Side-chain edits to a minibinder against a VOC domain-containing protein

The target is a VOC domain-containing protein from a Chloroflexota bacterium, possibly one domain of a longer chain. Its site spans strands and loops, combining a hydrophobic patch with several arginines.

Target sequence: MLLKMHHTGFVVSDLDIVARFYKDVIGLTPLPRRERDGGPISQILGYERTHIKIAEFVHGEYMLELIEYVHPPGSDAHIKERNSFGASHIAFVVEDIDEAYERLIANGAQRLNPPIEIADGKKGCYLQDPDGNWVELLELG

Starting binder, 63 residues: SSEEEREEILEQMLKVLKRLAEVLEEEIAYAEDEEETEEVVEYYLDFAMDYLEEVAEELEAAQ

The binder meets the site with two helices. Nothing here is measured in an assay: all structures and effects on binding are a model's predictions. Each mutant is made from, and compared with, the best design so far, called the incumbent.

1. Q: Binder Leu20, in the first helix, rests against target Leu31 and Pro32. What does L20I do? A: Computed binding goes down. Ile20 keeps only Pro32, and binder residues 12, 15 and 16 lose contacts with target Val58 and Gly60, although binder Phe47 gains target Pro30. Branching close to the backbone may shift how the helix sits.

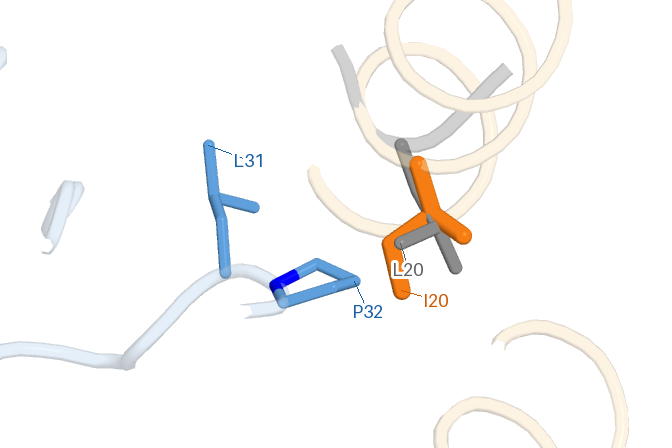
L20I beside target Leu31 and Pro32, with the old side chain gray, the new one orange and target residues blue. Each close-up shows one of several predicted models, with close polar atoms joined by dashes; the description keeps to bonds found in a majority of the models.

2. Q: In the binder's second helix, Phe47 touches target Leu31 and Pro32, and Tyr51 touches target Thr29. How do F47L and Y51Q fare together? A: The mutant scores far below the incumbent, and the model cannot place it reliably. Lost aromatic packing is a plausible cause, but neither edit can be blamed alone.

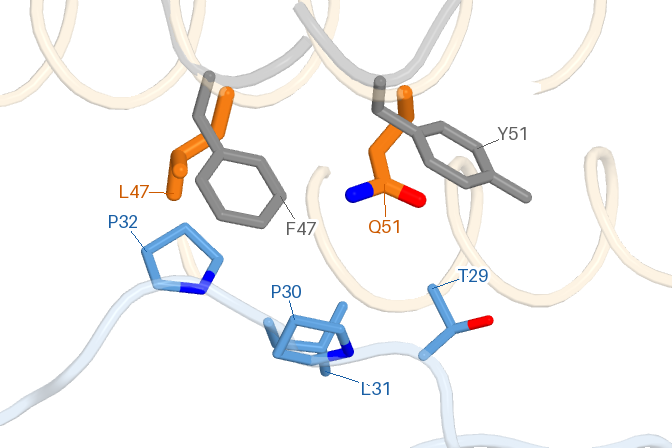
F47L and Y51Q, overlaid on the earlier design's pose, near target Thr29 through Pro32.

3. Q: Binder Lys15 lies against target Gly60 and forms a salt bridge with Glu61. What follows from K15R? A: The prediction is about level. Arg15 keeps the Gly60 contact without the salt bridge, suggesting that this charge pair contributes little.

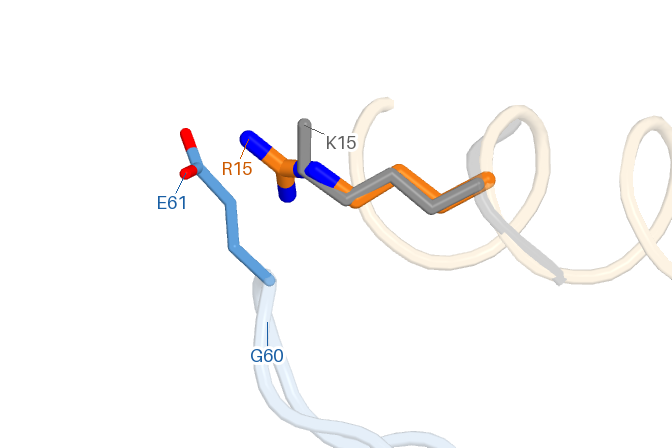
K15R with target Gly60 and Glu61.

4. Q: Binder Tyr30 leans on target Arg36. What happens when Y30F removes its hydroxyl? A: Computed binding holds steady. Phe30 touches target Arg36 and Pro40, so the hydroxyl appears dispensable.

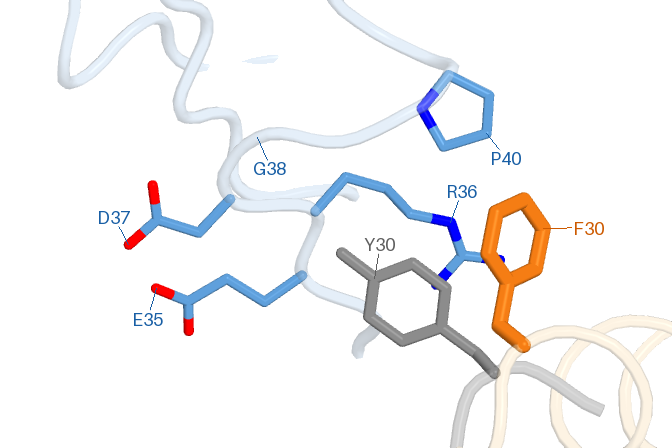
Y30F near target Arg36, Pro40 and their neighbours.

5. Q: Binder Tyr44 contacts target Pro32. How does Y44E compare? A: It scores about the same. Glu44 still meets Pro32. Binder Tyr43 gains a hydrogen bond to the backbone of target Arg33 and binder Phe47 reaches target Pro30, while binder Val16 loses target Val58. A ring seems unnecessary at position 44.

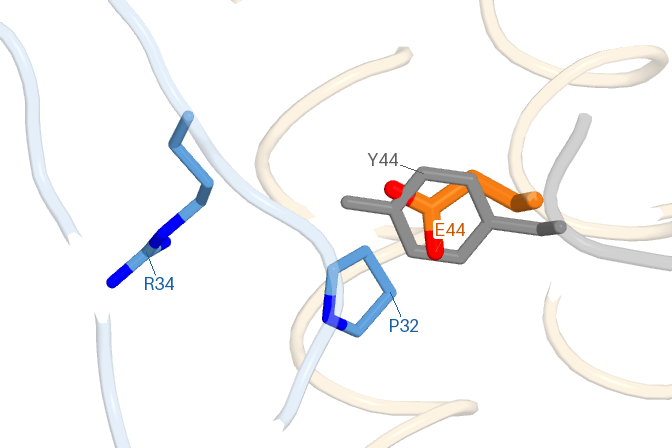
Y44E beside target Pro32 and Arg34.

6. Q: Y30L replaces the binder ring lying on target Arg36 with an aliphatic side chain. What is the effect? A: There is no clear predicted change. Leu30 also contacts Arg36, probably because several kinds of nonpolar surface can lie along an arginine.

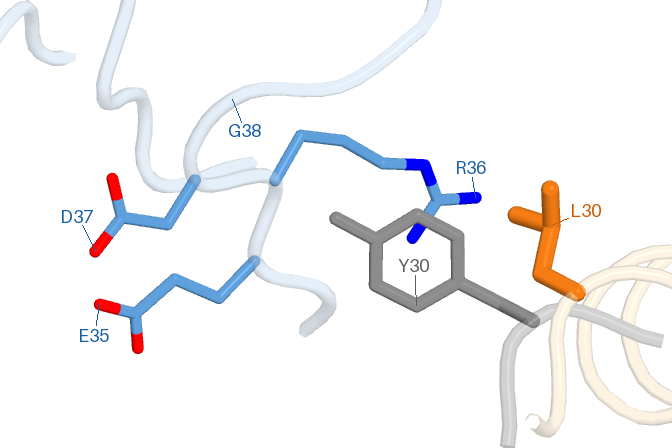
Y30L with target Glu35 through Gly38.

7. Q: Binder Glu27 touches target Arg34 and pairs with Arg36, while binder Phe47 covers target Leu31 and Pro32. What do E27D and F47Y do together? A: The mutant comes out behind in the prediction. Both new residues keep the old contacts, and Tyr47 adds a hydrogen bond to the backbone of target Pro30. These contacts do not explain the loss.

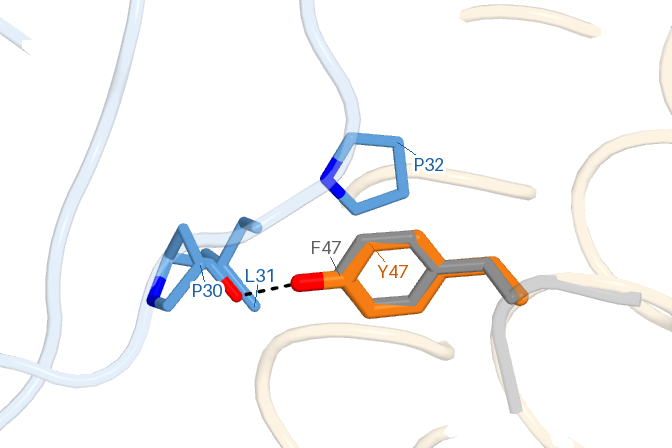
F47Y, one edit of the pair, with target Pro30, Leu31 and Pro32.

8. Q: Binder Glu26 forms a salt bridge with target Arg34. What comes of neutralizing it with E26Q? A: By the model, the mutant is about as likely to bind. Gln26 hydrogen-bonds to Arg34, which may substitute for the charge pair. Binder Tyr30 gains target Pro40, and binder Leu20 loses target Leu31.

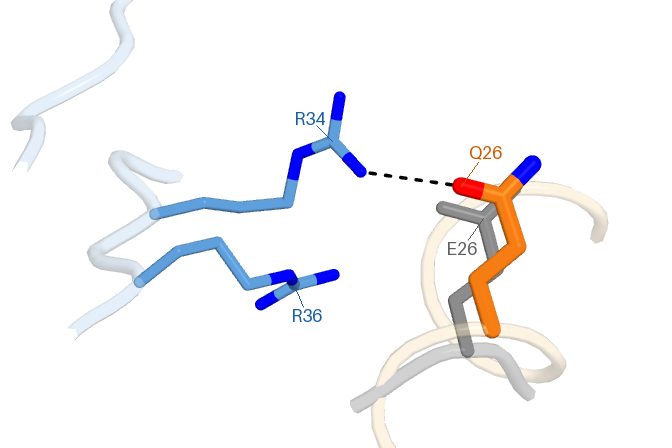
E26Q near target Arg34 and Arg36.

9. Q: The incumbent is still the starting design, with its Phe47 on target Leu31 and Pro32. What does F47Y do alone? A: Computed binding goes up, and this mutant becomes the incumbent. Tyr47 retains the packing and hydrogen-bonds to the backbone of target Pro30, likely anchoring a ring that already fits. This points to E27D as the liability in mutant 7, perhaps because the shorter aspartate reaches the arginines less comfortably.

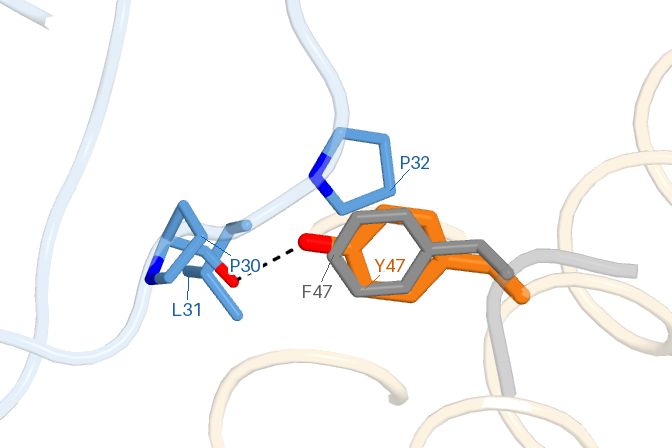
F47Y against target Pro30, Leu31 and Pro32.

10. Q: Binder Gln12 hydrogen-bonds to target Thr29 and the backbone of Val58 and Gly60, and binder Tyr47 engages target Pro30 through Pro32. How do Q12M and Y47N fare? A: The predicted loss is large, and no dependable binding arrangement emerges. Methionine cannot reproduce glutamine's hydrogen bonds, and asparagine lacks tyrosine's ring and reach. Either or both could be responsible.

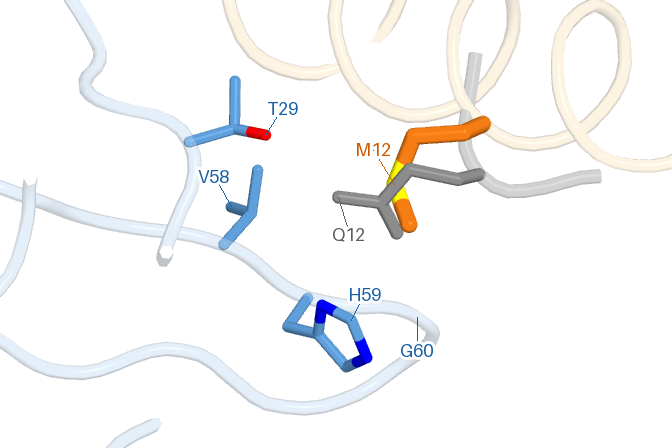
Q12M among target Thr29, Val58, His59 and Gly60.

11. Q: Binder Glu34, in the second helix, has no persistent target contact. Does E34G matter? A: The mutant scores level with the incumbent. Gly34 makes no steady contact either, which probably explains the tolerance. Binder Glu27 loses a salt bridge to target Arg34, and binder Tyr30 a hydrogen bond to the target's Gly38 backbone, without evident cost.

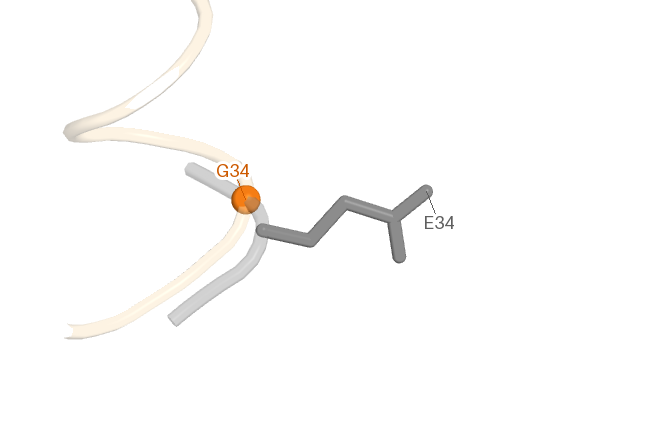
E34G, with no target residue close enough to draw.

12. Q: Binder Tyr44 sits against target Pro32. What does Y44K do? A: By the model, the mutant is far less likely to bind, and its placement is uncertain. Since glutamate is tolerated here in mutant 5, losing the ring is an unlikely explanation by itself. Repulsion between lysine and nearby target Arg33 and Arg34 would fit both results.

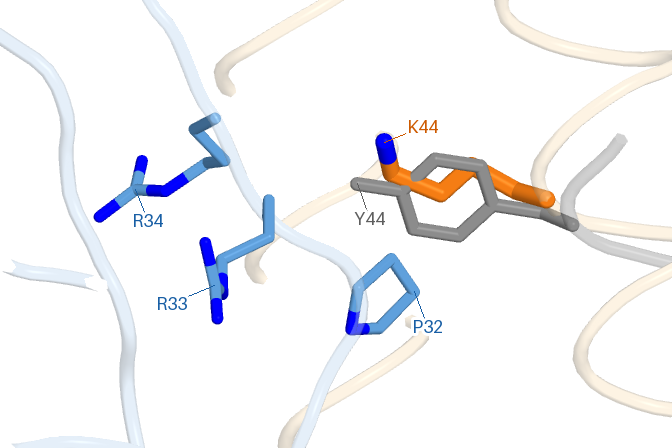
Y44K near target Pro32, Arg33 and Arg34.

13. Q: Binder Glu22, in the first helix, has no regular partner on the target. What is the result of E22I? A: It scores below the incumbent. Ile22 has no regular partner either, so the contacts leave this unexplained. A hydrophobic side chain may suit an exposed position poorly.

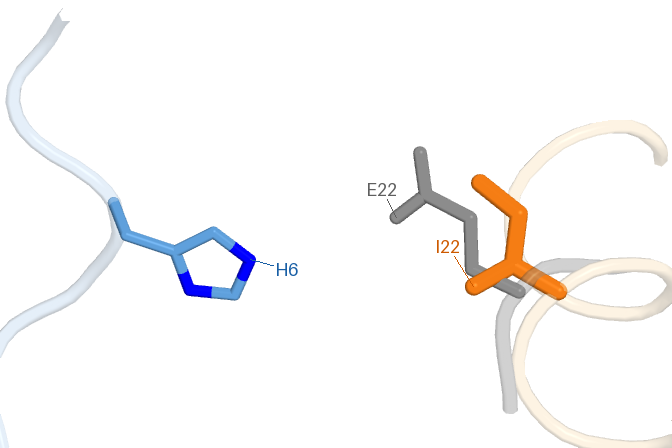
E22I with target His6.

14. Q: Binder Lys15 meets target Gly60 and Glu61, and binder Leu20 meets target Leu31 and Pro32. What happens with K15N and L20W? A: The pair comes out ahead in the prediction, and both edits join Tyr47 in the incumbent. Asn15 gives up the Glu61 salt bridge but stays against Gly60 and hydrogen-bonds to its backbone. Trp20 touches only Pro32. Binder Arg19 gains hydrogen bonds to the backbone of target His6 and Glu61, and binder Glu22 gains one to His6. The helix may settle into a better polar fit, though the credit cannot be divided between the edits.

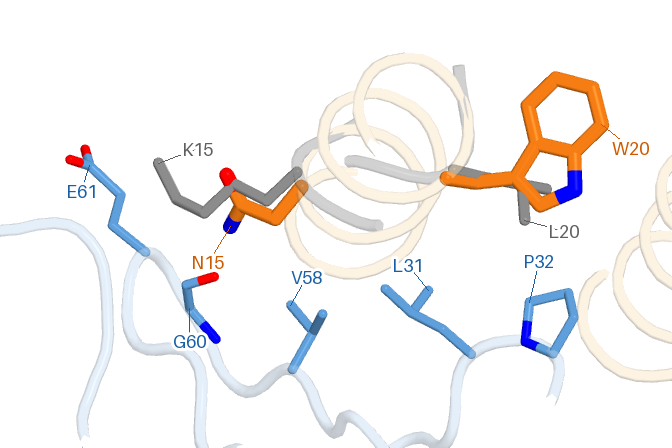
K15N and L20W with target Leu31, Pro32, Val58, Gly60 and Glu61.

15. Q: Binder Tyr51 rests on target Thr29. How does Y51W compare? A: Computed binding is essentially unchanged. Trp51 touches the same threonine, and the larger ring apparently finds nothing more to grip.

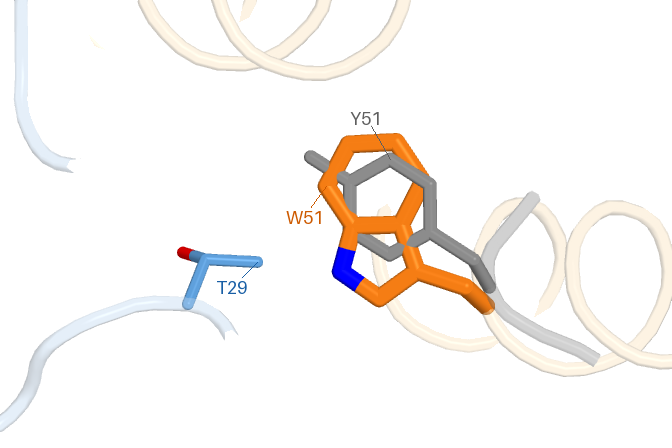
Y51W beside target Thr29.

16. Q: Binder Val23 lies against target Arg34. What does V23N bring? A: It brings a predicted gain and is kept. Asn23 preserves the Arg34 contact and hydrogen-bonds to target Glu56, while binder Arg19 picks up packing against target Leu31. A small amide probably suits these charged surroundings better than valine does.

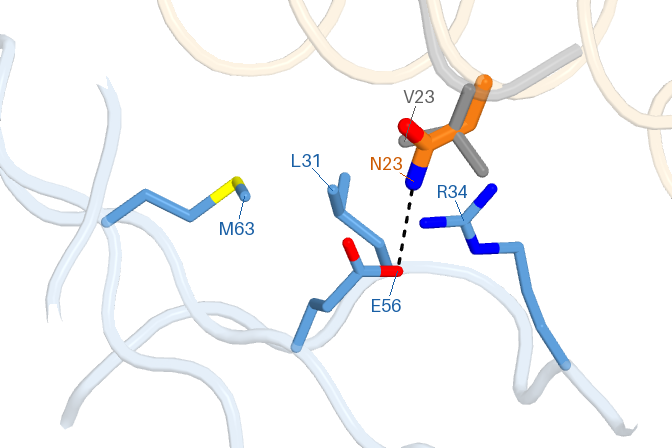
V23N among target Leu31, Arg34, Glu56 and Met63.

The best design overall is mutant 16, carrying K15N, L20W, V23N and F47Y. In the prediction it scores far above the start.

Final sequence: SSEEEREEILEQMLNVLKRWAENLEEEIAYAEDEEETEEVVEYYLDYAMDYLEEVAEELEAAQ

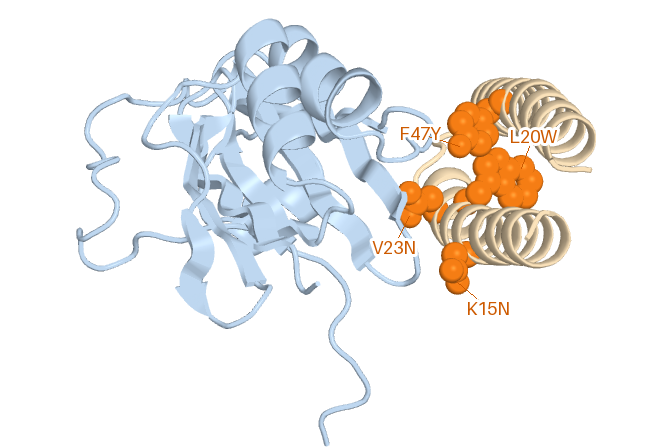
The final complex, with the target pale blue, the binder pale orange and side chains that differ from the start as orange spheres.

The predictions favor a binder that covers the target's Thr29 to Pro32 loop with nonpolar surface and surrounds that packing with hydrogen bonds. On the binder's second helix, tyrosine at 47 supplies both, and position 51 accepts tyrosine or tryptophan. On its first helix, Val16 and Trp20 provide packing, while Gln12, Asn15, Arg19, Glu22 and Asn23 form the polar network, with Asn15 and Trp20 supported only as a pair. Binder Glu26 and Glu27 face the target's arginines, although 26 tolerates glutamine, and nearby position 30 accepts tyrosine, phenylalanine or leucine.

In the binder, the predictions disfavor lysine at 44, isoleucine at 20 or 22, and probably aspartate at 27. They also weigh heavily against both paired edits that remove the ring at 47, one alongside the loss of Tyr51 and the other alongside the loss of Gln12.